# Designing a minibinder against a DUF2255 family protein

The target was a DUF2255 family protein from Microbacteriaceae.

Target sequence: MTEWTTSELDRIGGAEELHIASRREDGTLRPSVTIWAVRLGDGVFVRSAYGPENPWFVRAQRAGTGRIQAGGVERDVVFAAADPSEQEAIDAAYHEKYDSHGQDIVGTVVGEKVHALTLRLTPADSSEGES

Starting binder: QTLKELFNNPRELRYFAESLFREARESLADKKVSKEDLEELEKMYDLIVKKQELAEEDDDFDGYFSHTEMADMFKIYKKIVKILKKLEQ

Modelled complex:
Amino acid sequence: MTEWTTSELDRIGGAEELHIASRREDGTLRPSVTIWAVRLGDGVFVRSAYGPENPWFVRAQRAGTGRIQAGGVERDVVFAAADPSEQEAIDAAYHEKYDSHGQDIVGTVVGEKVHALTLRLTPADSSEGES
Amino acid sequence: QTLKELFNNPRELRYFAESLFREARESLADKKVSKEDLEELEKMYDLIVKKQELAEEDDDFDGYFSHTEMADMFKIYKKIVKILKKLEQ
């Protein structure tokens, strides 16, 4: 199944940070970077606060696949552009989760300029259930 | 905005943090500022230096701060500014 479980959504949504790594063509992972992430409904979203040229973002878009770790959840993922219709709700999710850090820094991950820099993470069809 | 420019340049961010830490320590040397607050600033400075060194040595390391690291840096900065303003009264 390529959907997040409720437990995974709760853990990712509750985690302060998410570690994200894009996959190379030879199947190995690049070094991970640490970013913010939000849950919206059954979806998990990340944004590039550092703009469209940020290396992790460019590499994630080109690779299309990678791996994340957040809140004790570690899973292979597919990266896709988030639907434009979801962007206002995603903004609200960032505000709800991170406003306690201050509006200046949250301002880097909300608003029109980051709507095109938003990826939806979906589980890759993998052996996530193995121990 | 200066903050946005710093996000894109880890070396400039390191120099900004060095200046901020040095000025904060000098301005607060004789003030009622907790040892814990100064240690938090020093910890953030050390993090910045470490990231700059890695960015210079490892092509795959992007040298950028996580959002939480940046938020922590701003929280510490705001705390120091608030203390300085109170002392001016």

All structures and binding effects described here, however plausible, were computed rather than measured.

## Trial 1: K4I/Y15K

All told, the K4I/Y15K variant was predicted to bind about as well as the starting design, which remained the current lead. The starting design had no reliable placement on the target. In the variant, Ile4 in the first helix rested against the target's Tyr50, Asp104 and Thr108, while Lys15 in the second made no lasting contact.

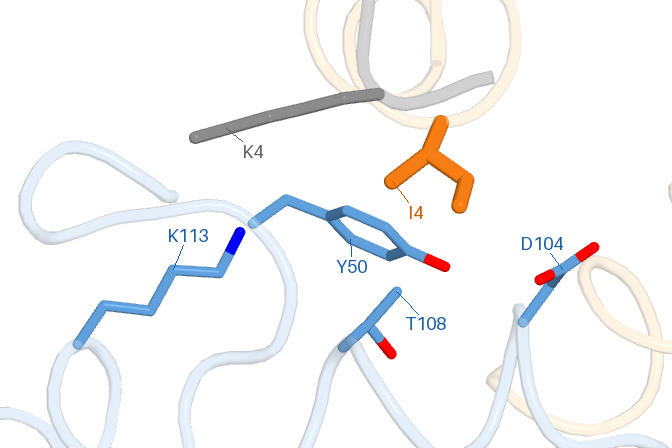
K4I near the target's Tyr50, Asp104, Thr108 and Lys113, with the old side chain gray, the new one orange and target residues blue. Here and below, any dashes link polar atoms that lie close in one sampled model; the text follows the consensus of the predictions, so the two can differ.

## Trial 2: Y64G/F65L

Carrying Y64G/F65L, the binder was essentially unchanged in predicted binding, and the pair was dropped. Both changes removed aromatic rings from the loop before the fourth helix, but neither design docked convincingly enough to show what the rings did.

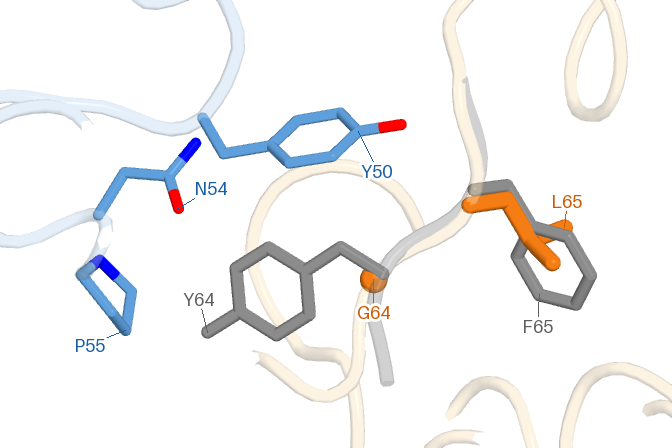
Y64G/F65L near the target's Tyr50, Asn54 and Pro55.

## Trial 3: F7E/Y64F/S66H

For F7E/Y64F/S66H, predicted binding deteriorated, and the current lead stayed. The first helix gained an acid, while the loop lost two hydroxyls and gained an imidazole. With the placement still uncertain, no contact could explain the decline.

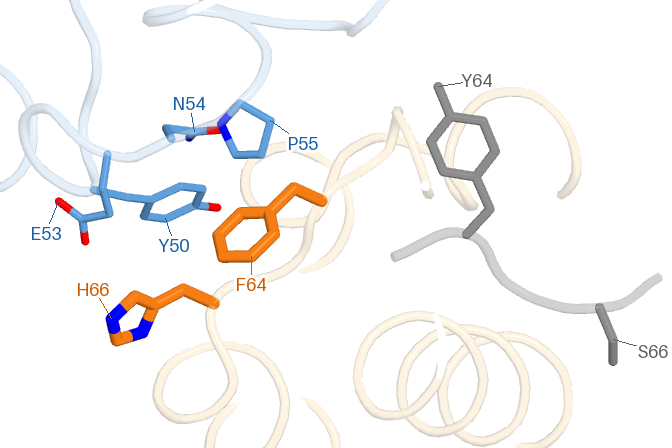
S66H/Y64F near the target's Tyr50, Glu53, Asn54 and Pro55, with the old binder laid onto the new pose.

## Trial 4: A17V/S66T

Once A17V/S66T was made, the binder was expected to grip more loosely than the current lead. Both changes introduced branched side chains, in the second helix and the loop respectively. No dependable pose emerged to suggest a cause, and neither was kept.

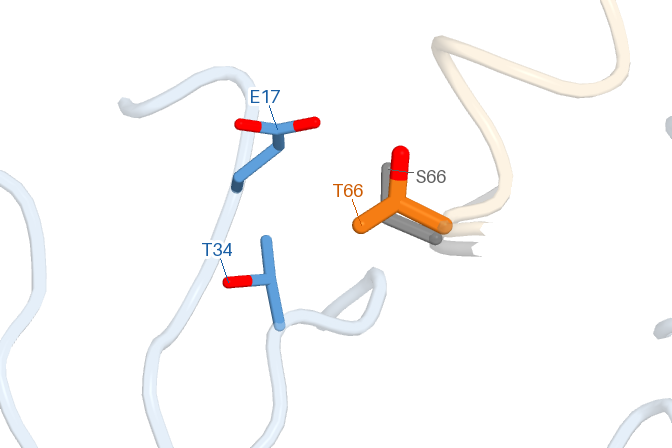
S66T near the target's Glu17 and Thr34.

## Trial 5: N8A/H67P

N8A/H67P was predicted to strengthen binding and became the current lead. The binder now had a defined pose, with Pro67, at the start of its fourth helix, against the target's Trp36. Ala8 made no consistent contact. Proline suits a helix's first turn and packs well on aromatic rings, while alanine favors helices, so either change could have helped.

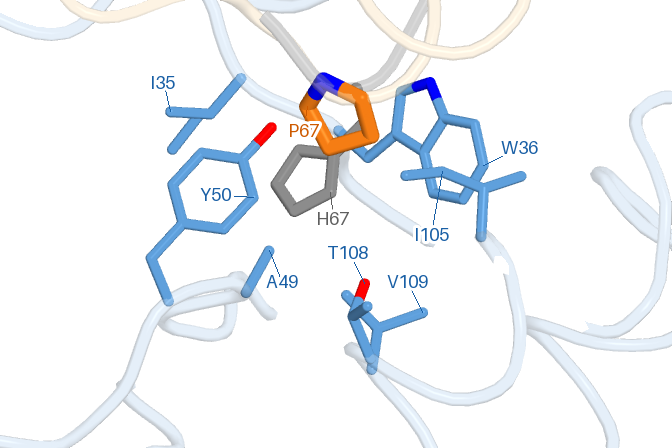
H67P near the target's Ile35, Trp36, Ala49, Tyr50 and Ile105.

## Trial 6: P67Y/M70V

All told, the P67Y/M70V variant bound more weakly in the prediction and was set aside. Tyr67 reached beyond the target's Trp36 to Ile35, Ala49, Tyr50 and Val109, and hydrogen-bonded to the backbone of Arg47 and Ala49. Val70 sat against the target's Ile105, where Met70 had only grazed Ile105 and Tyr50. The richer contacts did not explain the loss; giving up proline's rigidity may have outweighed them.

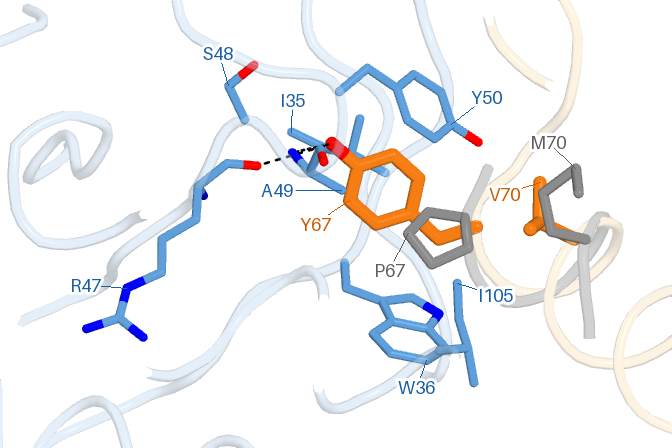
P67Y/M70V near the target's Trp36, Arg47, Ala49, Tyr50 and Ile105.

## Trial 7: A24G/E40V

Carrying A24G/E40V, the binder was severely impaired in predicted binding, and the pair was discarded. Neither Ala24 in the second helix nor Glu40 in the third had held the target, yet the variant had no reliable pose. Glycine and valine favor helices less than the residues they replaced, so the fold may have suffered.

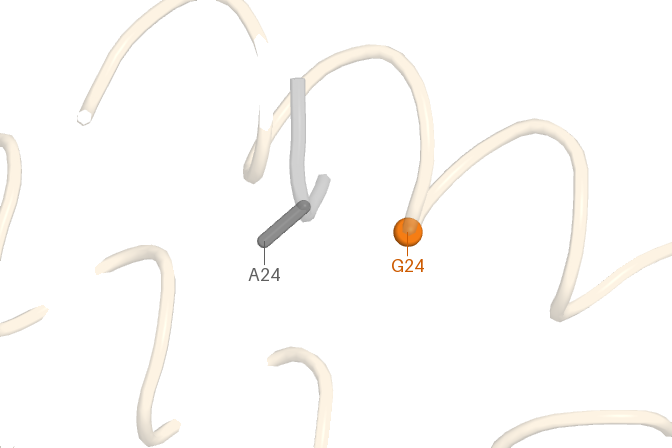
A24G, with the variant laid onto the earlier design's pose and no target residue close enough to draw.

## Trial 8: K4I/D60E

For K4I/D60E, predicted binding held steady, and the current lead stayed. Ile4 removed a positive charge near the target's Lys113 and packed against Thr108. In the binder's loop, Asp60 had formed salt bridges with the target's Arg24, Arg30 and Arg59. Glu60 kept the first two and the contact with Pro31, but lost both the bridge and a backbone hydrogen bond to Arg59. Elsewhere, the binder's Phe74 and Lys78 engaged the target's Asp104, so gains and losses may have cancelled.

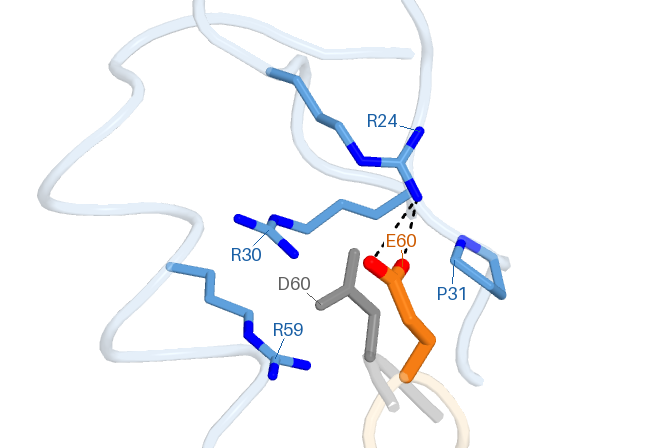
D60E near the target's Arg24, Arg30, Pro31 and Arg59.

## Trial 9: F61M/S66T

Once F61M/S66T was made, the modelled grip was far looser, and the pair was dropped. In the binder's loop, Phe61 had brushed the target's Pro31 and Ser32, while Ser66 had hydrogen-bonded to Glu17 and lain against Thr34. The variant no longer docked reliably. Threonine's extra methyl might have crowded this spot, although S66T was never tried alone.

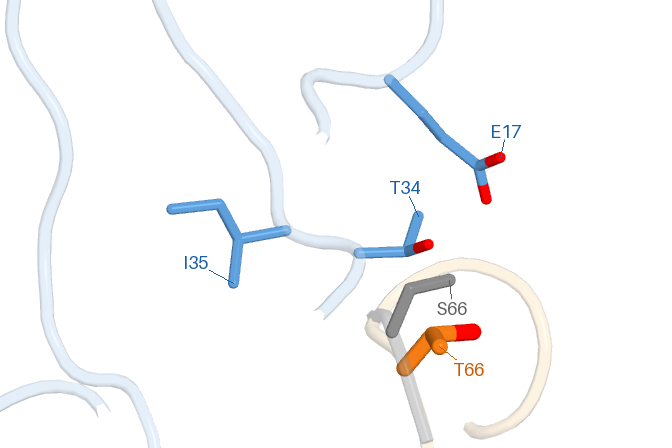
S66T near the target's Glu17, Thr34 and Ile35.

## Trial 10: A8G/T68I

A8G/T68I was predicted to weaken binding greatly and was not kept. The binder's Thr68 had hydrogen-bonded to the target's Glu16 and Trp36 and packed against Glu16, Glu17 and His101. Isoleucine has no hydroxyl for those bonds, which plausibly explained why the pose became uncertain. Gly8 may also have loosened the first helix.

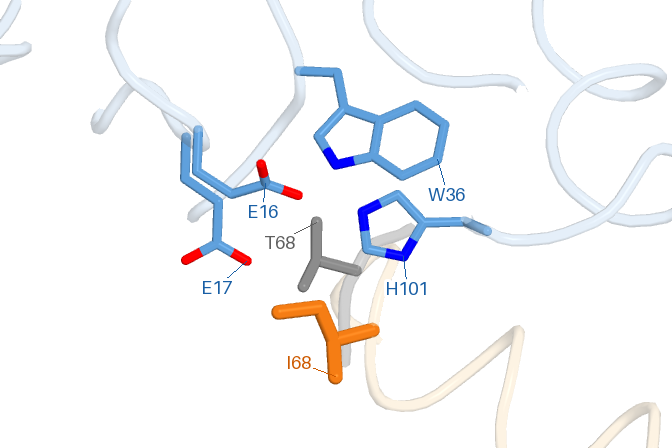
T68I near the target's Glu16, Glu17, Trp36 and His101.

## Trial 11: K4I/D60E/F65L

All told, the K4I/D60E/F65L variant was predicted to bind more strongly, and it became the current lead. Ile4 replaced the lysine near the target's Lys113 and packed against Asp104 and Thr108. Glu60 preserved all of Asp60's contacts, and Leu65 kept Phe65's backbone hydrogen bond to the target's Tyr50. The binder's Ala8 also met Tyr50, and its Asp59 backbone bonded to the target's Arg59, although Tyr64 left the target's Asn54.

Since K4I/D60E had been neutral in trial 8, F65L appeared to make the difference in this background. Its own contact was unchanged, so leucine may have let the loop settle better.

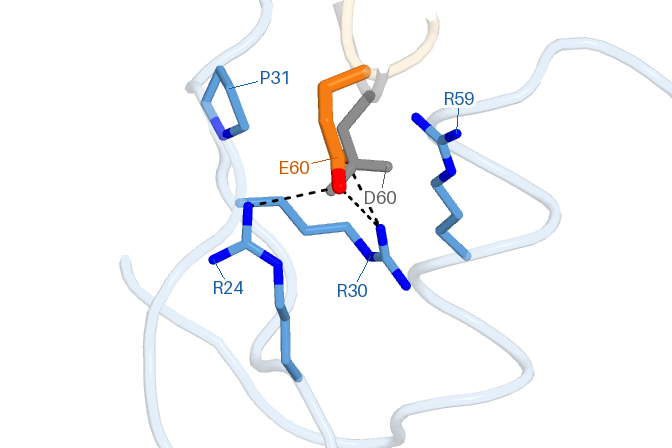
D60E near the target's Arg24, Arg30, Pro31 and Arg59.

## Trial 12: D62K/Y64L

Carrying D62K/Y64L, the binder was heavily impaired in computed binding, and the current lead stayed. Lys62 still touched the target's Pro55, but Leu64 lost the contact Tyr64 had made with Tyr50. The binder's Glu60 also parted from Arg24 and Pro31, and its Lys78 from Asp104. Losing the aromatic packing, or bringing a positive charge toward the target's arginines, could have unsettled the loop.

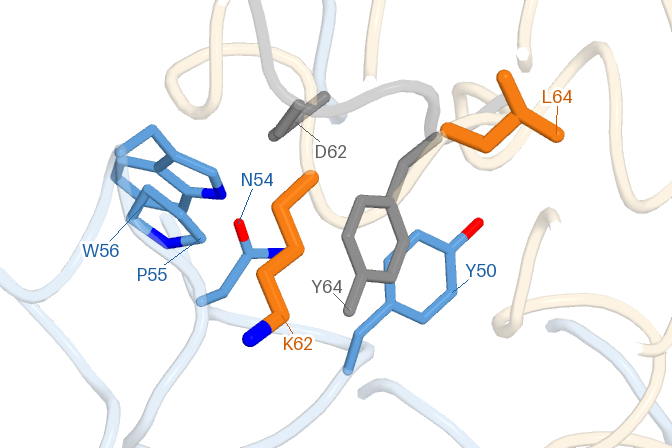
Y64L/D62K near the target's Tyr50, Asn54, Pro55 and Trp56.

## Trial 13: E60D/D62N

For E60D/D62N, predicted binding deteriorated, and neither change was kept. Asp60 retained the salt bridges but lacked the backbone hydrogen bond to the target's Arg59. Asn62 traded the target's Pro55 for contact with Val33 and a hydrogen bond to Asn54. Aspartate had served at position 60 before, so the lost negative charge at 62 was a plausible, though unisolated, cause.

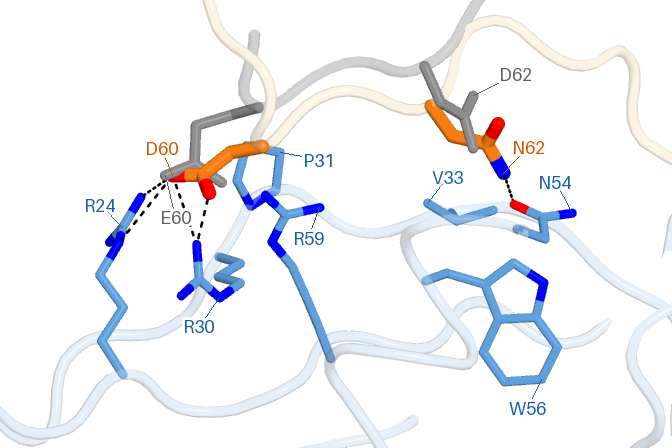
E60D/D62N near the target's Arg24, Arg30, Val33, Asn54 and Arg59.

## Trial 14: L65I/T68I

Once L65I/T68I was made, the binder was expected to hold the target far more loosely, and the pair was discarded. No reliable pose remained to support the old hydrogen bonds from Leu65's backbone to the target's Tyr50 or from Thr68 to its Glu16 and Trp36. The parallel with trial 10 pointed to the missing hydroxyl, though Ile65 may have contributed.

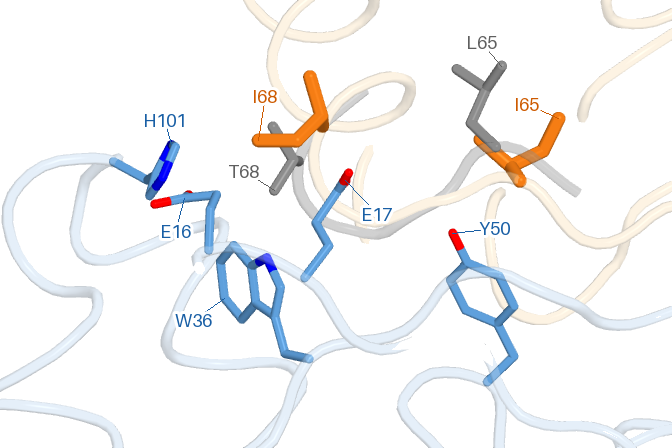
T68I/L65I near the target's Glu16, Glu17, Trp36, Tyr50 and His101.

## Trial 15: R14K/F74L

R14K/F74L was predicted to strengthen binding and became the current lead. Neither residue at position 14 made a lasting contact. In the fourth helix, Leu74 only skimmed the target's Asp104 and Ile105, where Phe74 had packed against them, while the binder's Tyr64 gained contact with Pro55. The smaller side chain may have allowed better seating, but the contacts did not settle which change helped.

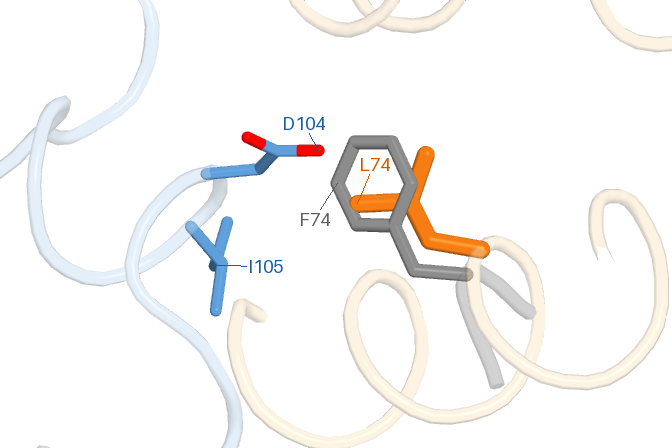
F74L near the target's Asp104 and Ile105.

## Trial 16: F61A/S66D

All told, the F61A/S66D variant bound much more weakly in the model and was set aside. Ala61 lost Phe61's contact with the target's Pro31. Asp66 stayed against Thr34, but replaced the hydrogen bond to the target's Glu17 with a likely repulsion between acids. The binder's Thr68 took up a bond to Glu17, while its Asp59 lost Arg59 and its Pro67 lost Ile105.

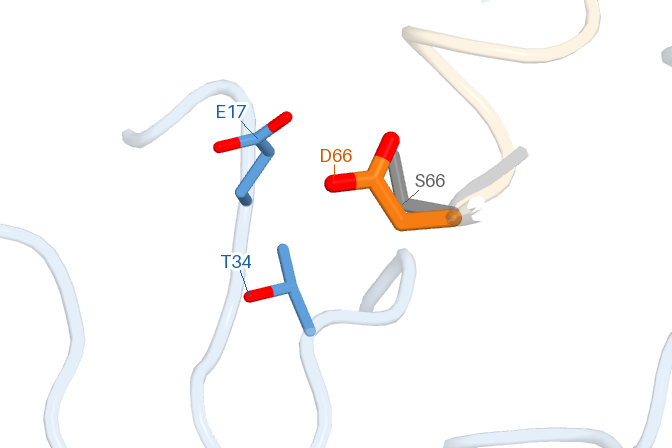
S66D near the target's Glu17 and Thr34.

## Trial 17: E60I/A71L

Carrying E60I/A71L, the binder was badly impaired in predicted binding, and the pair was dropped. It no longer had a dependable pose. Isoleucine could not replace Glu60's salt bridges with the target's Arg24 and Arg30, and leucine may have been too large where Ala71 had fitted against the target's His101.

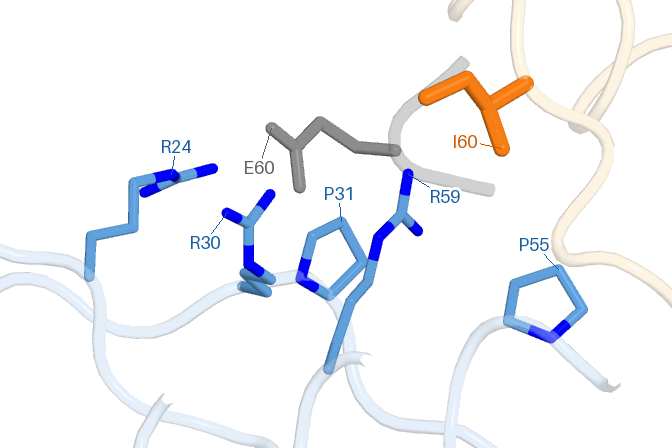
E60I near the target's Arg24, Arg30, Pro31, Pro55 and Arg59, with the variant laid onto the earlier design's pose.

## Trial 18: P67L/T68F

For P67L/T68F, predicted binding deteriorated sharply, and the current lead stayed. Leu67 kept the target's Trp36 and Ile105 but exchanged Ile35 for Ala49 and Tyr50. Phe68 lay against the target's His101, without Thr68's hydrogen bonds to Glu16 and Trp36. The binder shifted and its Ala71 left His101, suggesting that the bulkier pair had displaced the helix.

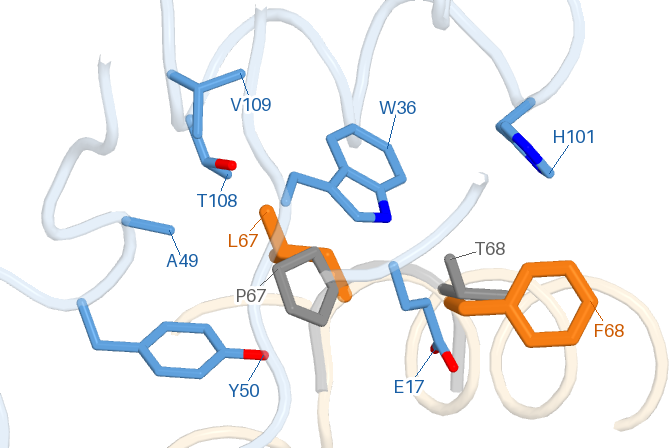
P67L/T68F near the target's Glu17, Trp36, Ala49, Tyr50 and His101.

## Trial 19: F7L/L28F/E36K

Once F7L/L28F/E36K was made, the modelled grip was about as tight as the current lead's, and the changes were not adopted. These positions, in the first three helices, made no lasting target contact before or after, consistent with the neutral result.

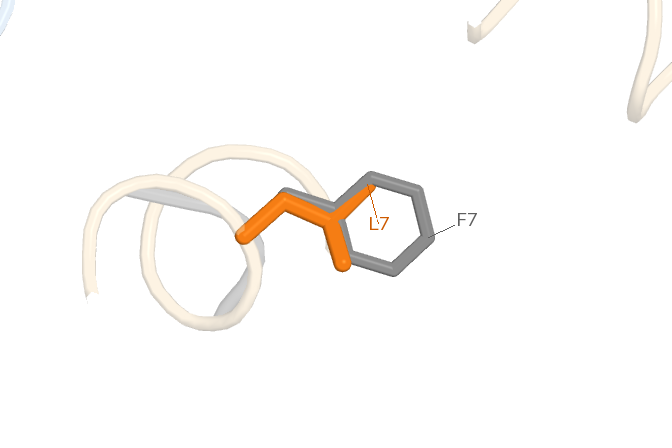
F7L, with no target residue close enough to draw.

## The final design

The best design came from trial 15 and carried K4I/N8A/R14K/D60E/F65L/H67P/F74L. It was predicted to bind far better than the starting design, with a confidently modelled interface.

Final binder: QTLIELFANPRELKYFAESLFREARESLADKKVSKEDLEELEKMYDLIVKKQELAEEDDEFDGYLSPTEMADMLKIYKKIVKILKKLEQ

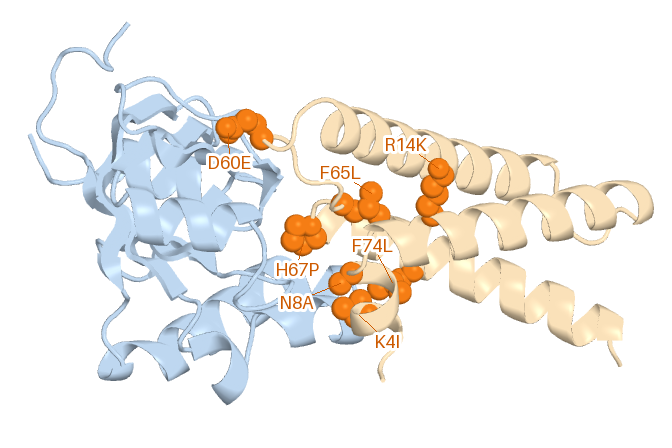
The final complex, with the target pale blue, the binder pale orange and side chains that differ from the start as orange spheres.

## What the predictions favored against this target

The binder's loop and the start of its fourth helix carried most of the interface. The predictions favored an acid at position 60 facing the target's Arg24, Arg30 and Arg59, with Phe61 on the target's Pro31, Asp62 by Pro55, and Tyr64 against Tyr50 and Pro55. Leucine suited position 65, whose backbone bonded to Tyr50.

Next came a run of compact binder residues: Ser66 bonding to the target's Glu17, Pro67 against Ile35, Trp36 and Ile105, Thr68 bonding to Glu16 and Trp36, and Ala71 against His101. Around these, the binder's Ile4, Ala8 and Met70 supplied nonpolar packing on the surface from the target's Tyr50 to Thr108, and its Lys78 paired with Asp104. Light contact from Leu74 was enough.

The predictions disfavored variants that removed the negative charge at binder positions 60 or 62, replaced Phe61, Ser66 or Pro67, lost the hydroxyl at 68, enlarged 71, or put glycine into a helix. Every trial combined changes, so these preferences remain inferences. Overall, matched charges and small, well-placed side chains fared better than added bulk.